# Reading side-chain changes in a nanobody against ClpC

The target is ClpC, the ATP-binding subunit of the ATP-dependent Clp protease, from Streptosporangiaceae.

Target sequence, possibly a single domain: MFEKFTDRARQVVILSQNEARTLGHGSIDTEHILLGLLREGGGLAAQVLTSLGLSLEDVRLRVKEIVGHGQSAPPEFLPYTAAAGAVLQSSNQESAQRGHDRIGTEHILLALLRDRGSVAAQILVACGLDNDRVARATEELVRQYYPAG

Starting nanobody, numbered sequentially along the chain: QVQLQESGGGLVQAGGSLRLSCAASGHTSDVYDVGWFRQAPGKEREFVGAIDLLIDATSYADSVKDRFTISRDNAKNTVYLEMNNLKPEDTAVYYCAALTNLSVAEITTETADYWGQGTQVTVSS

Predicted starting complex, target first:
């Protein structure tokens, strides 16, 4: 990961850790990445999610309902779960396969949506969405944002 | 496969400064943490400091805090250790190490996946 994330994508990763710590969770998982995408607020991922009716407040409440709140201060360094680590690693593949030179918030979102069994996917379903609908909206916005290659 | 190569070691007077480089090659997109470790003669390898490449968070051993600084150059796939106000007790072989597994919370001598060959730092009194 030496150079590829945009500043907004880095902020998503930072905010994901903050959300997990605030909830007292011992690891960063897919639901924290979803929270980070919404909390970052300015990238293509946030534009897609808010256009489909997701709010940070509603997603936070659903994370608490499904996952709960932690009981003690989390460790200084939080590991990623296998699922969350795969999202961050796959974000590079989402960018590269489209011929893009950076990993943006849109690529993190596309990678997140690949895992239909994640807690993030459960939250989308609870909000009346599904991974395929969000992915199609994201692909369309990405196509509009990036020039035809 | 990731390859790490340290450089920048040498002989320096106490109170002086050195900058070490850890150049990464191979599958560098898989590297999430880089750590610096050191080993003095007759001692075990000890943690010096580390950088989380996802968020640029740094951490340091208490013995080097406020004297050493870790930074990176993404264009060169290189992590630096800037060592200031060097003391004779900083004399050691310095190693960089890389962690490629995000499910591991911190880089240690036991968790690191890849190691460099080391560079000697000698601080004369």
């Amino acid at each position: 990961m030496f150079e590829k994330f945009t500043d907004r994508a880095r902020q998503v990763v930072i905010l994901s850790q903050n959300e997990a710590r605030t909830l007292g969770h011992g690891s960063i998982d897919t639901e924290h990445i979803l929270l980070g995408l919404l909390r970052e607020g300015g990238g293509l991922a946030a534009q897609v999610l808010t256009s489909l009716g997701l709010s940070l407040e509603d997603v936070r409440l659903r994370v608490k309902e499904i996952v709960g709140h932690g009981q003690s201060a989390p460790p200084e360094f939080l590991p990623y779960t296998a699922a969350a680590g795969a999202v961050l690693q796959s974000s590079n593949q989402e960018s590269a396969q489209r011929g893009h030179d950076r990993i943006g918030t849109e690529h993190i979102l596309l990678a997140l949506l690949r895992d239909r069994g994640s807690v993030a996917a459960q939250i989308l379903v609870a909000c009346g969405l599904d991974n395929d609908r969000v992915a199609r909206a994201t692909e369309e916005l990405v196509r509009q944002y990036y020039p035809a290659g | 496969q990731v390859q790490l190569q340290e450089s920048g070691g040498g002989l320096v007077q106490a109170g002086g400064s050195l900058r070490l480089s850890c150049a990464a090659s191979g599958h560098t997109s898989d590297v999430y943490d880089v750590g610096w470790f050191r080993q003095a003669p007759g001692k075990e390898r000890e943690f010096v400091g580390a950088i989380d490449l996802l968020i640029d968070a740094t951490s340091y051993a208490d013995s080097v805090k406020d004297r050493f600084t870790i930074s990176r150059d993404n264009a060169k796939n290189t992590v630096y250790l800037e060592m200031n106000n060097l003391k004779p007790e900083d004399t050691a072989v310095y190693y960089c190490a890389a962690l490629t597994n995000l499910s591991v919370a911190e880089i240690t001598t036991e968790t690191a996946d890849y190691w460099g060959q080391g560079t000697q730092v000698t601080v004369s009194s």

All structures and binding effects here are computed, and it would take experiments to confirm them.

## Thr100Asn

What happens when Thr100, in the binder's CDR3 loop, becomes asparagine? The starting design is the first parent, meaning the best design so far. It has no reliable modelled placement on the target, so Thr100 has no known partners.

The candidate is inferior by the score and is set aside. Its placement is just as uncertain, leaving no contacts to explain the drop.

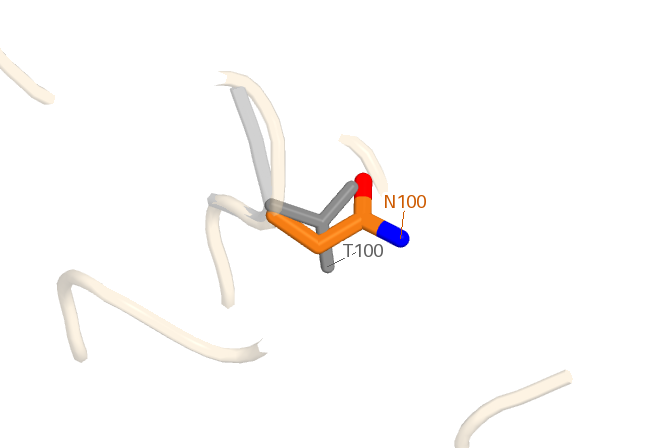
Thr100Asn, with no target residue near enough to draw; close-ups show the old side chain in gray, the new one in orange and target residues in blue. Here and below, any dashes link polar atoms that lie close in one sampled model; the discussion ignores those that don't recur across predictions.

## Thr28Asp

How does a negative charge fare in CDR1? Thr28Asp replaces a small, neutral side chain whose contacts are likewise unknown.

This candidate is predicted to bind better and becomes the parent. Asp28 makes no consistent contact with the target, so any benefit may be indirect, perhaps through loop shape or overall charge.

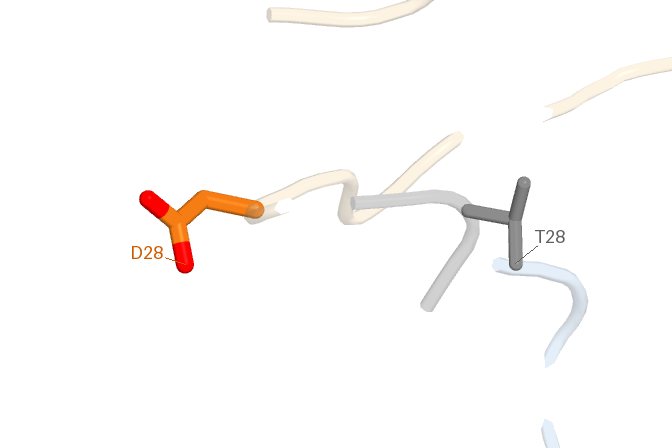
Thr28Asp, with no target residue close enough to appear.

## Ser103Glu

Can glutamate stand in for Ser103 in CDR3? In the parent, which now has a modelled position on the target, this serine donates or accepts a hydrogen bond at the backbone of target Tyr80.

The change is computed to be strongly unfavorable, and the binder no longer docks convincingly. In this parent's arrangement, a longer, charged side chain probably cannot reproduce the serine's close approach to the backbone.

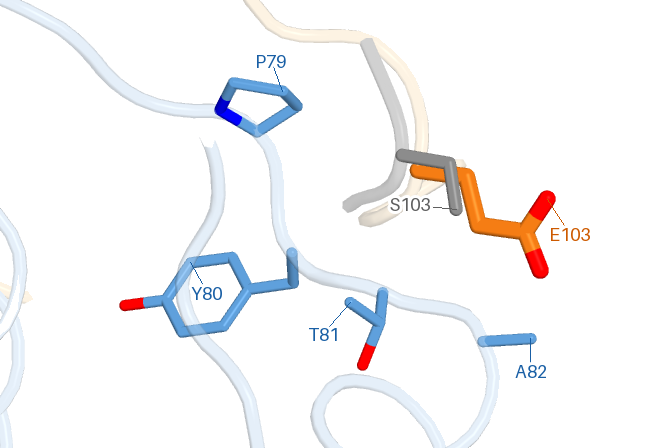
Ser103Glu laid onto the parent's pose, beside target Pro79, Tyr80, Thr81 and Ala82.

## Leu54Phe

What does an aromatic ring do in CDR2? Leu54Phe enlarges a side chain that rests against target Glu3, Phe5 and Val13.

Predicted binding is far worse, with no dependable placement. Both residues are hydrophobic, so shape is the likely issue: a broad, rigid ring may not fit where branched leucine does.

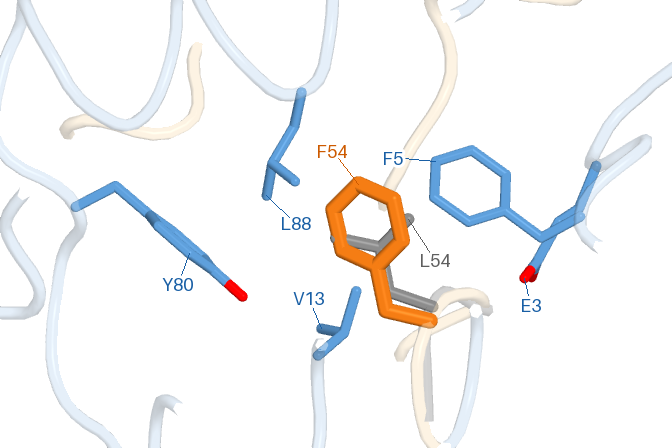
Leu54Phe among target Glu3, Phe5, Val13, Tyr80 and Leu88.

## Tyr32Gln

Is a polar side chain without a ring enough at binder position 32? Tyr32Gln changes a CDR1 residue that lies against target Gln89.

By the score, the candidate is greatly inferior, and its position on the target becomes uncertain. The ring may supply a packing surface, or support for the neighboring loops, that flexible glutamine lacks.

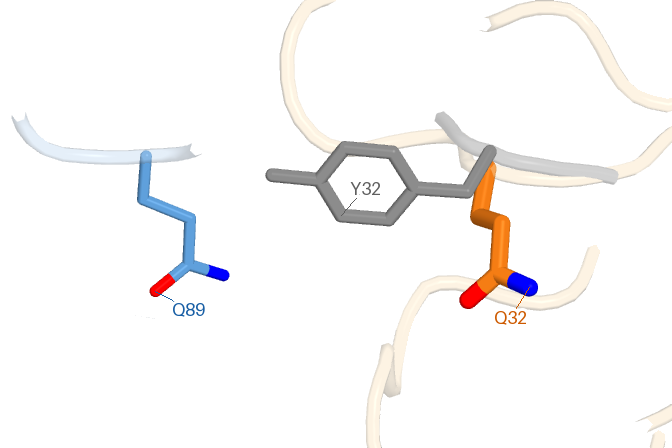
Tyr32Gln next to target Gln89.

## Leu54Asn

What if binder Leu54 keeps roughly its size but turns polar? Leu54Asn puts an amide where leucine meets target Glu3, Phe5 and Val13.

The candidate is predicted to bind much worse and cannot be placed with confidence. An amide gives up favorable contact with water when buried, and phenylalanine and valine side chains offer little in return. Together with Leu54Phe, this suggests that both shape and hydrophobicity matter.

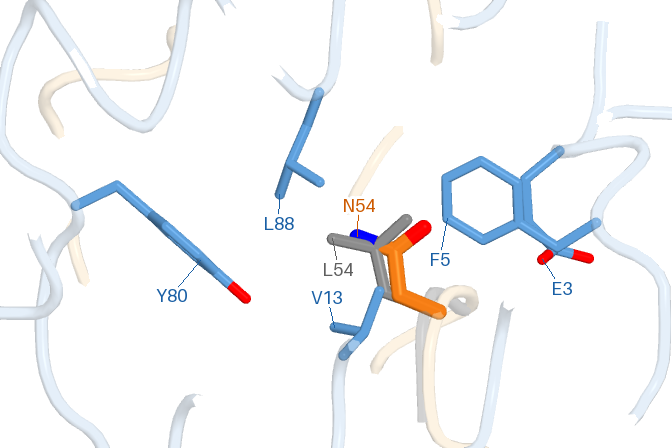
Leu54Asn laid onto the parent's pose, with target Glu3, Phe5, Val13, Tyr80 and Leu88.

## Glu106Phe

How does ring against ring compare with the parent's contact? Glu106Phe replaces a CDR3 glutamate that leans on target Phe77.

The computed effect is highly unfavorable, and no trustworthy pose emerges. An aromatic neighbor does not guarantee stacking; this position may need a flexible side chain with a water-friendly tip.

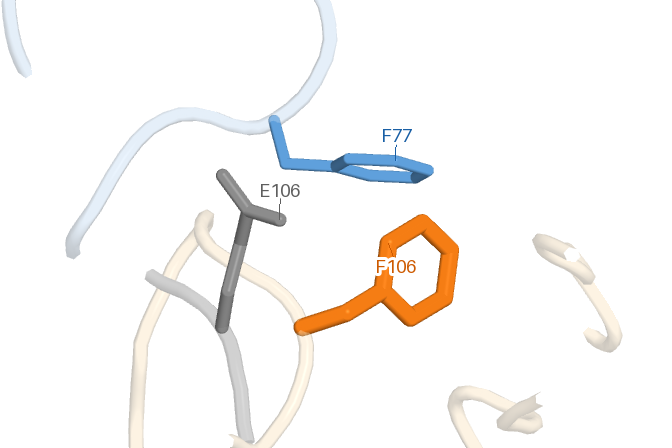
Glu106Phe laid onto the parent's pose, near target Phe77.

## Ser103Met

Would a long, uncharged side chain suit binder position 103? Ser103Met removes the hydroxyl that hydrogen-bonds to the backbone of target Tyr80.

This candidate is far inferior by the score, with its docking unresolved. Methionine and glutamate both fare badly on this parent, which points to length or the missing hydroxyl more than to charge.

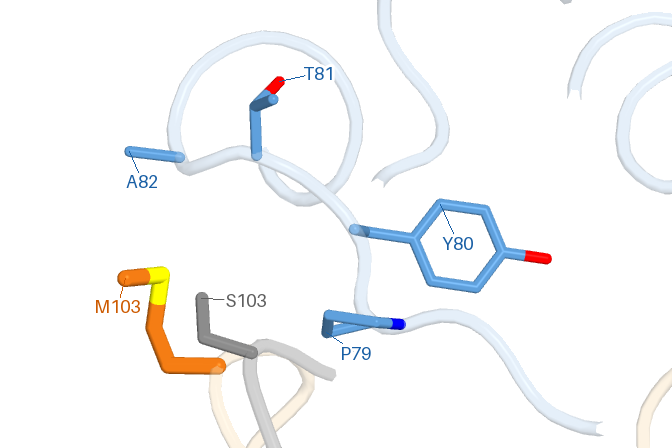
Ser103Met laid onto the parent's pose, alongside target Pro79, Tyr80, Thr81 and Ala82.

## Glu106Arg

What follows from reversing the charge at binder position 106? Glu106Arg swaps the glutamate beside target Phe77 for a longer, positive side chain.

The change is computed to be favorable, and the new parent carries Asp28 and Arg106. Arginine touches target Phe77 and Pro79 and hydrogen-bonds to the backbone of Leu78. It can lie along rings while donating a bond to a carbonyl, a combination neither glutamate nor phenylalanine offers.

The interface also shifts, so that bond may not be the whole explanation. Binder Ala50 and Asp52 reach target Phe77, and Asp52 bonds to target Tyr80. Binder Ala24 leaves target Met1, binder Leu54 leaves target Glu3, and binder Leu102 loses its backbone bond with target Tyr80.

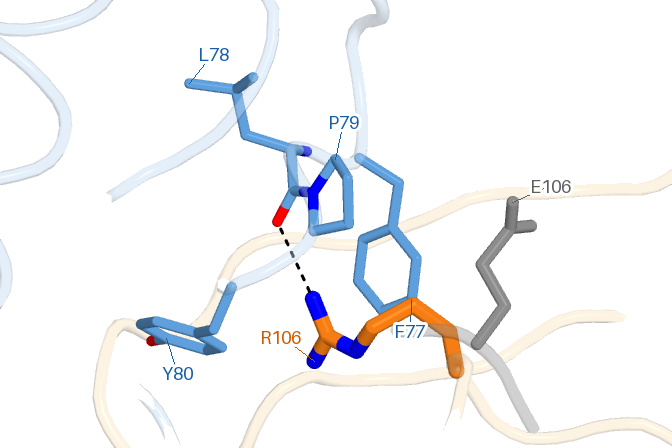
Glu106Arg with target Phe77, Leu78, Pro79 and Tyr80.

## Asp30Glu

How much does one extra methylene matter? Asp30Glu lengthens a CDR1 residue that forms a salt bridge with target Lys4 and a hydrogen bond with target Asn92.

Predicted binding is essentially unchanged, and the parent stays. Glu30 gives up both polar links and rests on target Phe5. Either the new contact compensates, or those links contribute little, as is common when water competes for them.

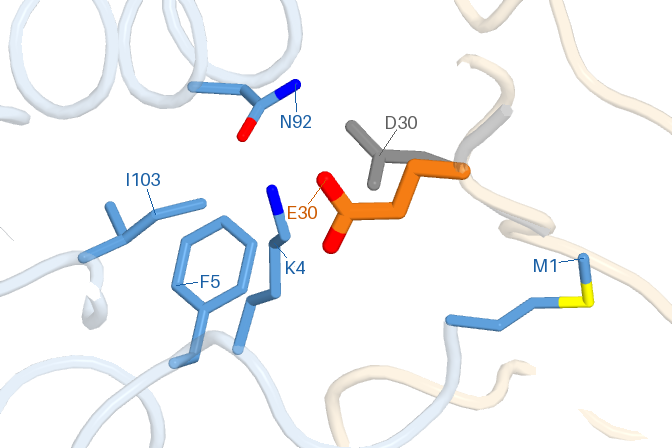
Asp30Glu with target Met1, Lys4, Phe5, Asn92 and Ile103.

## Leu102Tyr

How does tyrosine do at binder position 102 in CDR3? Leu102 nestles among target Tyr80, Gly85, Leu88 and Gln89, and its backbone hydrogen-bonds to Gln89.

The candidate is inferior by the score. Tyr102 keeps all those contacts, but binder Asp30 loses its bond to target Asn92, and binder Asp56 loses a salt bridge with target Arg10. The larger ring may nudge the binder enough to disturb distant pairs.

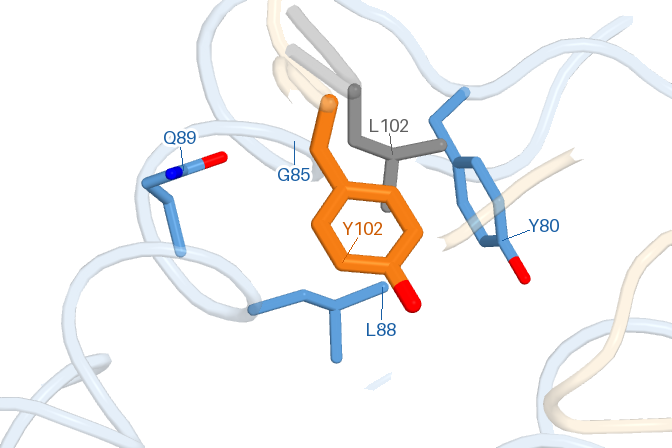
Leu102Tyr among target Tyr80, Gly85, Leu88 and Gln89.

## Ser103Glu on the Arg106 parent

What does Ser103Glu do in the current parent? Binder Ser103 now hydrogen-bonds through its backbone to target Gln89, and its earlier link to target Tyr80 is absent.

This time the candidate is predicted to bind better, so Glu103 joins Asp28 and Arg106 in the parent. Glu103 rests against target Ala82. Binder Leu102 regains its backbone bond with target Tyr80, binder Leu54 reaches that same tyrosine, and binder Ala105 meets target Phe77. Binder Asp30, Val31 and Ala50 lose their respective contacts with target Asn92, Met1 and Phe77.

A plausible reading is that Arg106 repositions the loop, freeing the serine's hydroxyl from its earlier role and making room for glutamate.

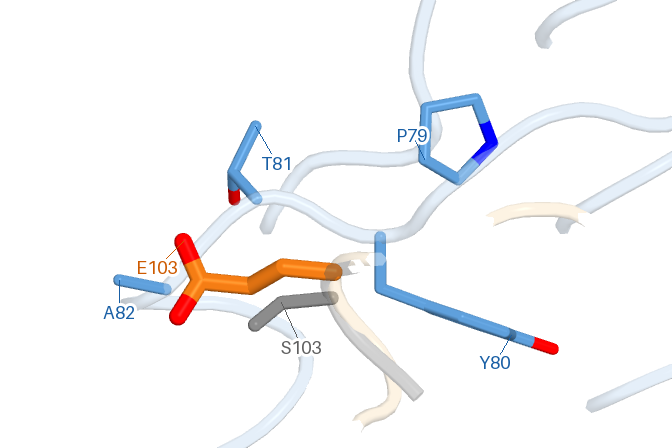
Ser103Glu in the Arg106 background, with target Pro79, Tyr80, Thr81 and Ala82.

## Leu102Pro

What comes of stiffening CDR3 with Leu102Pro? The binder's leucine contacts target Tyr80, Gly85 and Gln89, and shares a backbone-to-backbone hydrogen bond with Tyr80.

The change is computed to be severely unfavorable, leaving no well-defined complex. Proline has no backbone NH, restricts the loop and reaches less far than leucine, so it could disrupt both the bond and the packing.

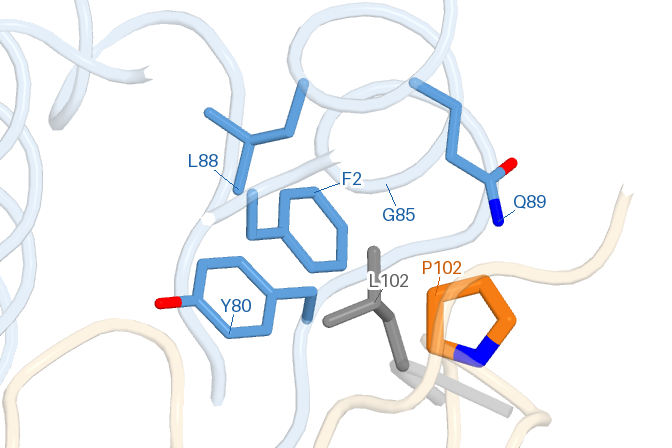
Leu102Pro laid onto the parent's pose, with target Phe2, Tyr80, Gly85, Leu88 and Gln89.

## Leu102Phe

And a ring without tyrosine's hydroxyl? Leu102Phe replaces the same binder leucine, seated against target Tyr80, Gly85 and Gln89 and bonded to the Tyr80 backbone.

The candidate is predicted to bind far worse. Phe102 additionally reaches target Phe5 and Leu88, but its backbone bond moves from Tyr80 to Gln89. Binder Tyr32 gains target Phe5, and binder Asp52 gains target Phe77 and a bond to Tyr80. Meanwhile, binder Leu54, Glu103 and Ala105 separate from target Tyr80, Ala82 and Phe77, respectively.

These losses largely undo the gains that came with Glu103. As with tyrosine, the ring seems to fit only at a cost elsewhere.

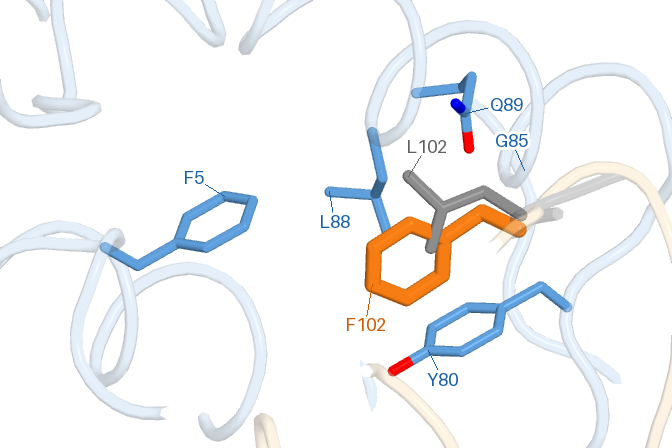
Leu102Phe with target Phe5, Tyr80, Gly85, Leu88 and Gln89.

## Ser29Gly

What is the effect of removing a side chain in CDR1? Ser29Gly trims a serine that only grazes target Met1.

The score hardly moves, and the parent is kept. Glycine brushes the same methionine just as lightly, suggesting that the serine adds little.

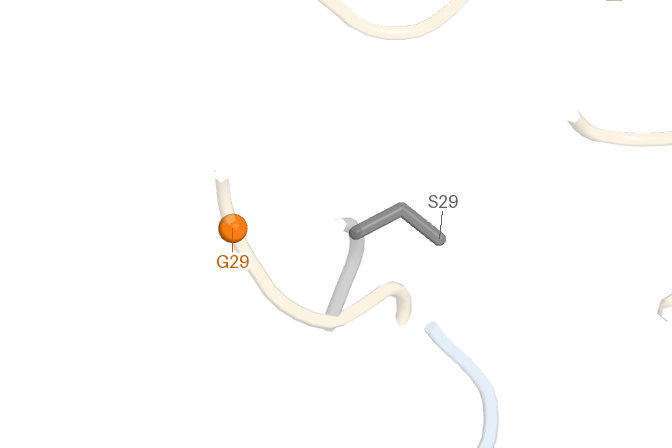
Ser29Gly, with no target residue within drawing distance.

## Leu54Asn on the Glu103 parent

How does Leu54Asn fare now that the interface has shifted? Binder Leu54 sits against target Phe2, Val13 and Tyr80, with its backbone hydrogen-bonded to target Arg10.

Again the computed effect is strongly unfavorable. Asn54 keeps the backbone bond but trades those packing partners for target Phe5. Because the bond survives, the loss of hydrophobic fit is the likely cause.

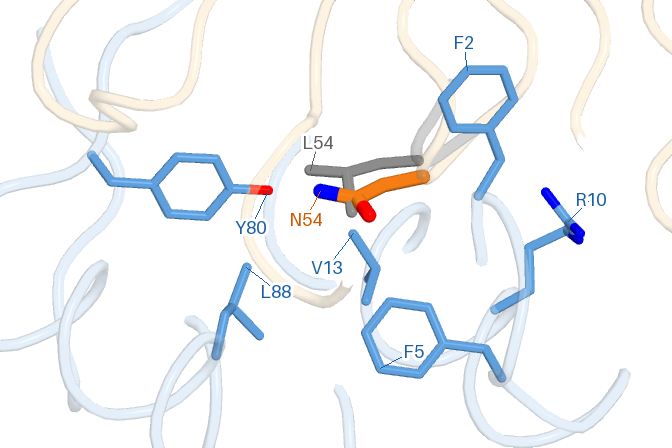
Leu54Asn with target Phe2, Phe5, Arg10, Val13, Tyr80 and Leu88.

## The resulting design

The best design carries Thr28Asp, Ser103Glu and Glu106Arg. It is far superior to the start by the score, and its interface is predicted with confidence.

Final sequence: QVQLQESGGGLVQAGGSLRLSCAASGHDSDVYDVGWFRQAPGKEREFVGAIDLLIDATSYADSVKDRFTISRDNAKNTVYLEMNNLKPEDTAVYYCAALTNLEVARITTETADYWGQGTQVTVSS

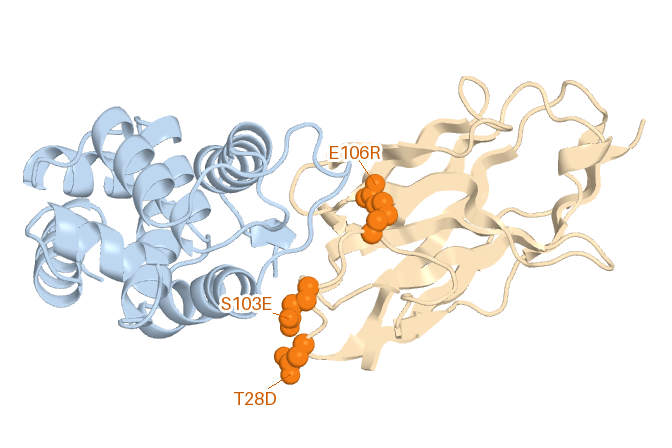
The whole final complex, with the target pale blue, the binder pale orange and side chains that differ from the start as orange spheres.

## What this target wants from a binder

The predictions favor leucine at binder positions 54 and 102, both touching target Tyr80. Leu54 also covers target Phe2 and Val13, beside binder Ile55 on target Val13 and Ile14, while the backbones of binder Leu53 and Leu54 bond to target Arg10. Leu102 meets target Gly85 and Gln89 and bonds to the Tyr80 backbone. The models disfavor aromatic rings at either position, asparagine at 54 and proline at 102.

Against target Phe77, they favor flexible, positive arginine at binder position 106 over glutamate or phenylalanine, with binder Ala105 lying along target Phe77 to Pro79. Glutamate at binder position 103, against target Ala82, is favored only once Arg106 is present, so a rejected change can merit another test after its neighbors change.

In CDR1, the predictions favor keeping Tyr32, which ends up against target Phe2, and Asp28, whose benefit the contacts leave unexplained. Binder positions 29 and 30 tolerate the modest changes tried. Throughout, modelled binding seems to depend more on preserving the fit around target Tyr80 than on adding contacts with bulkier side chains.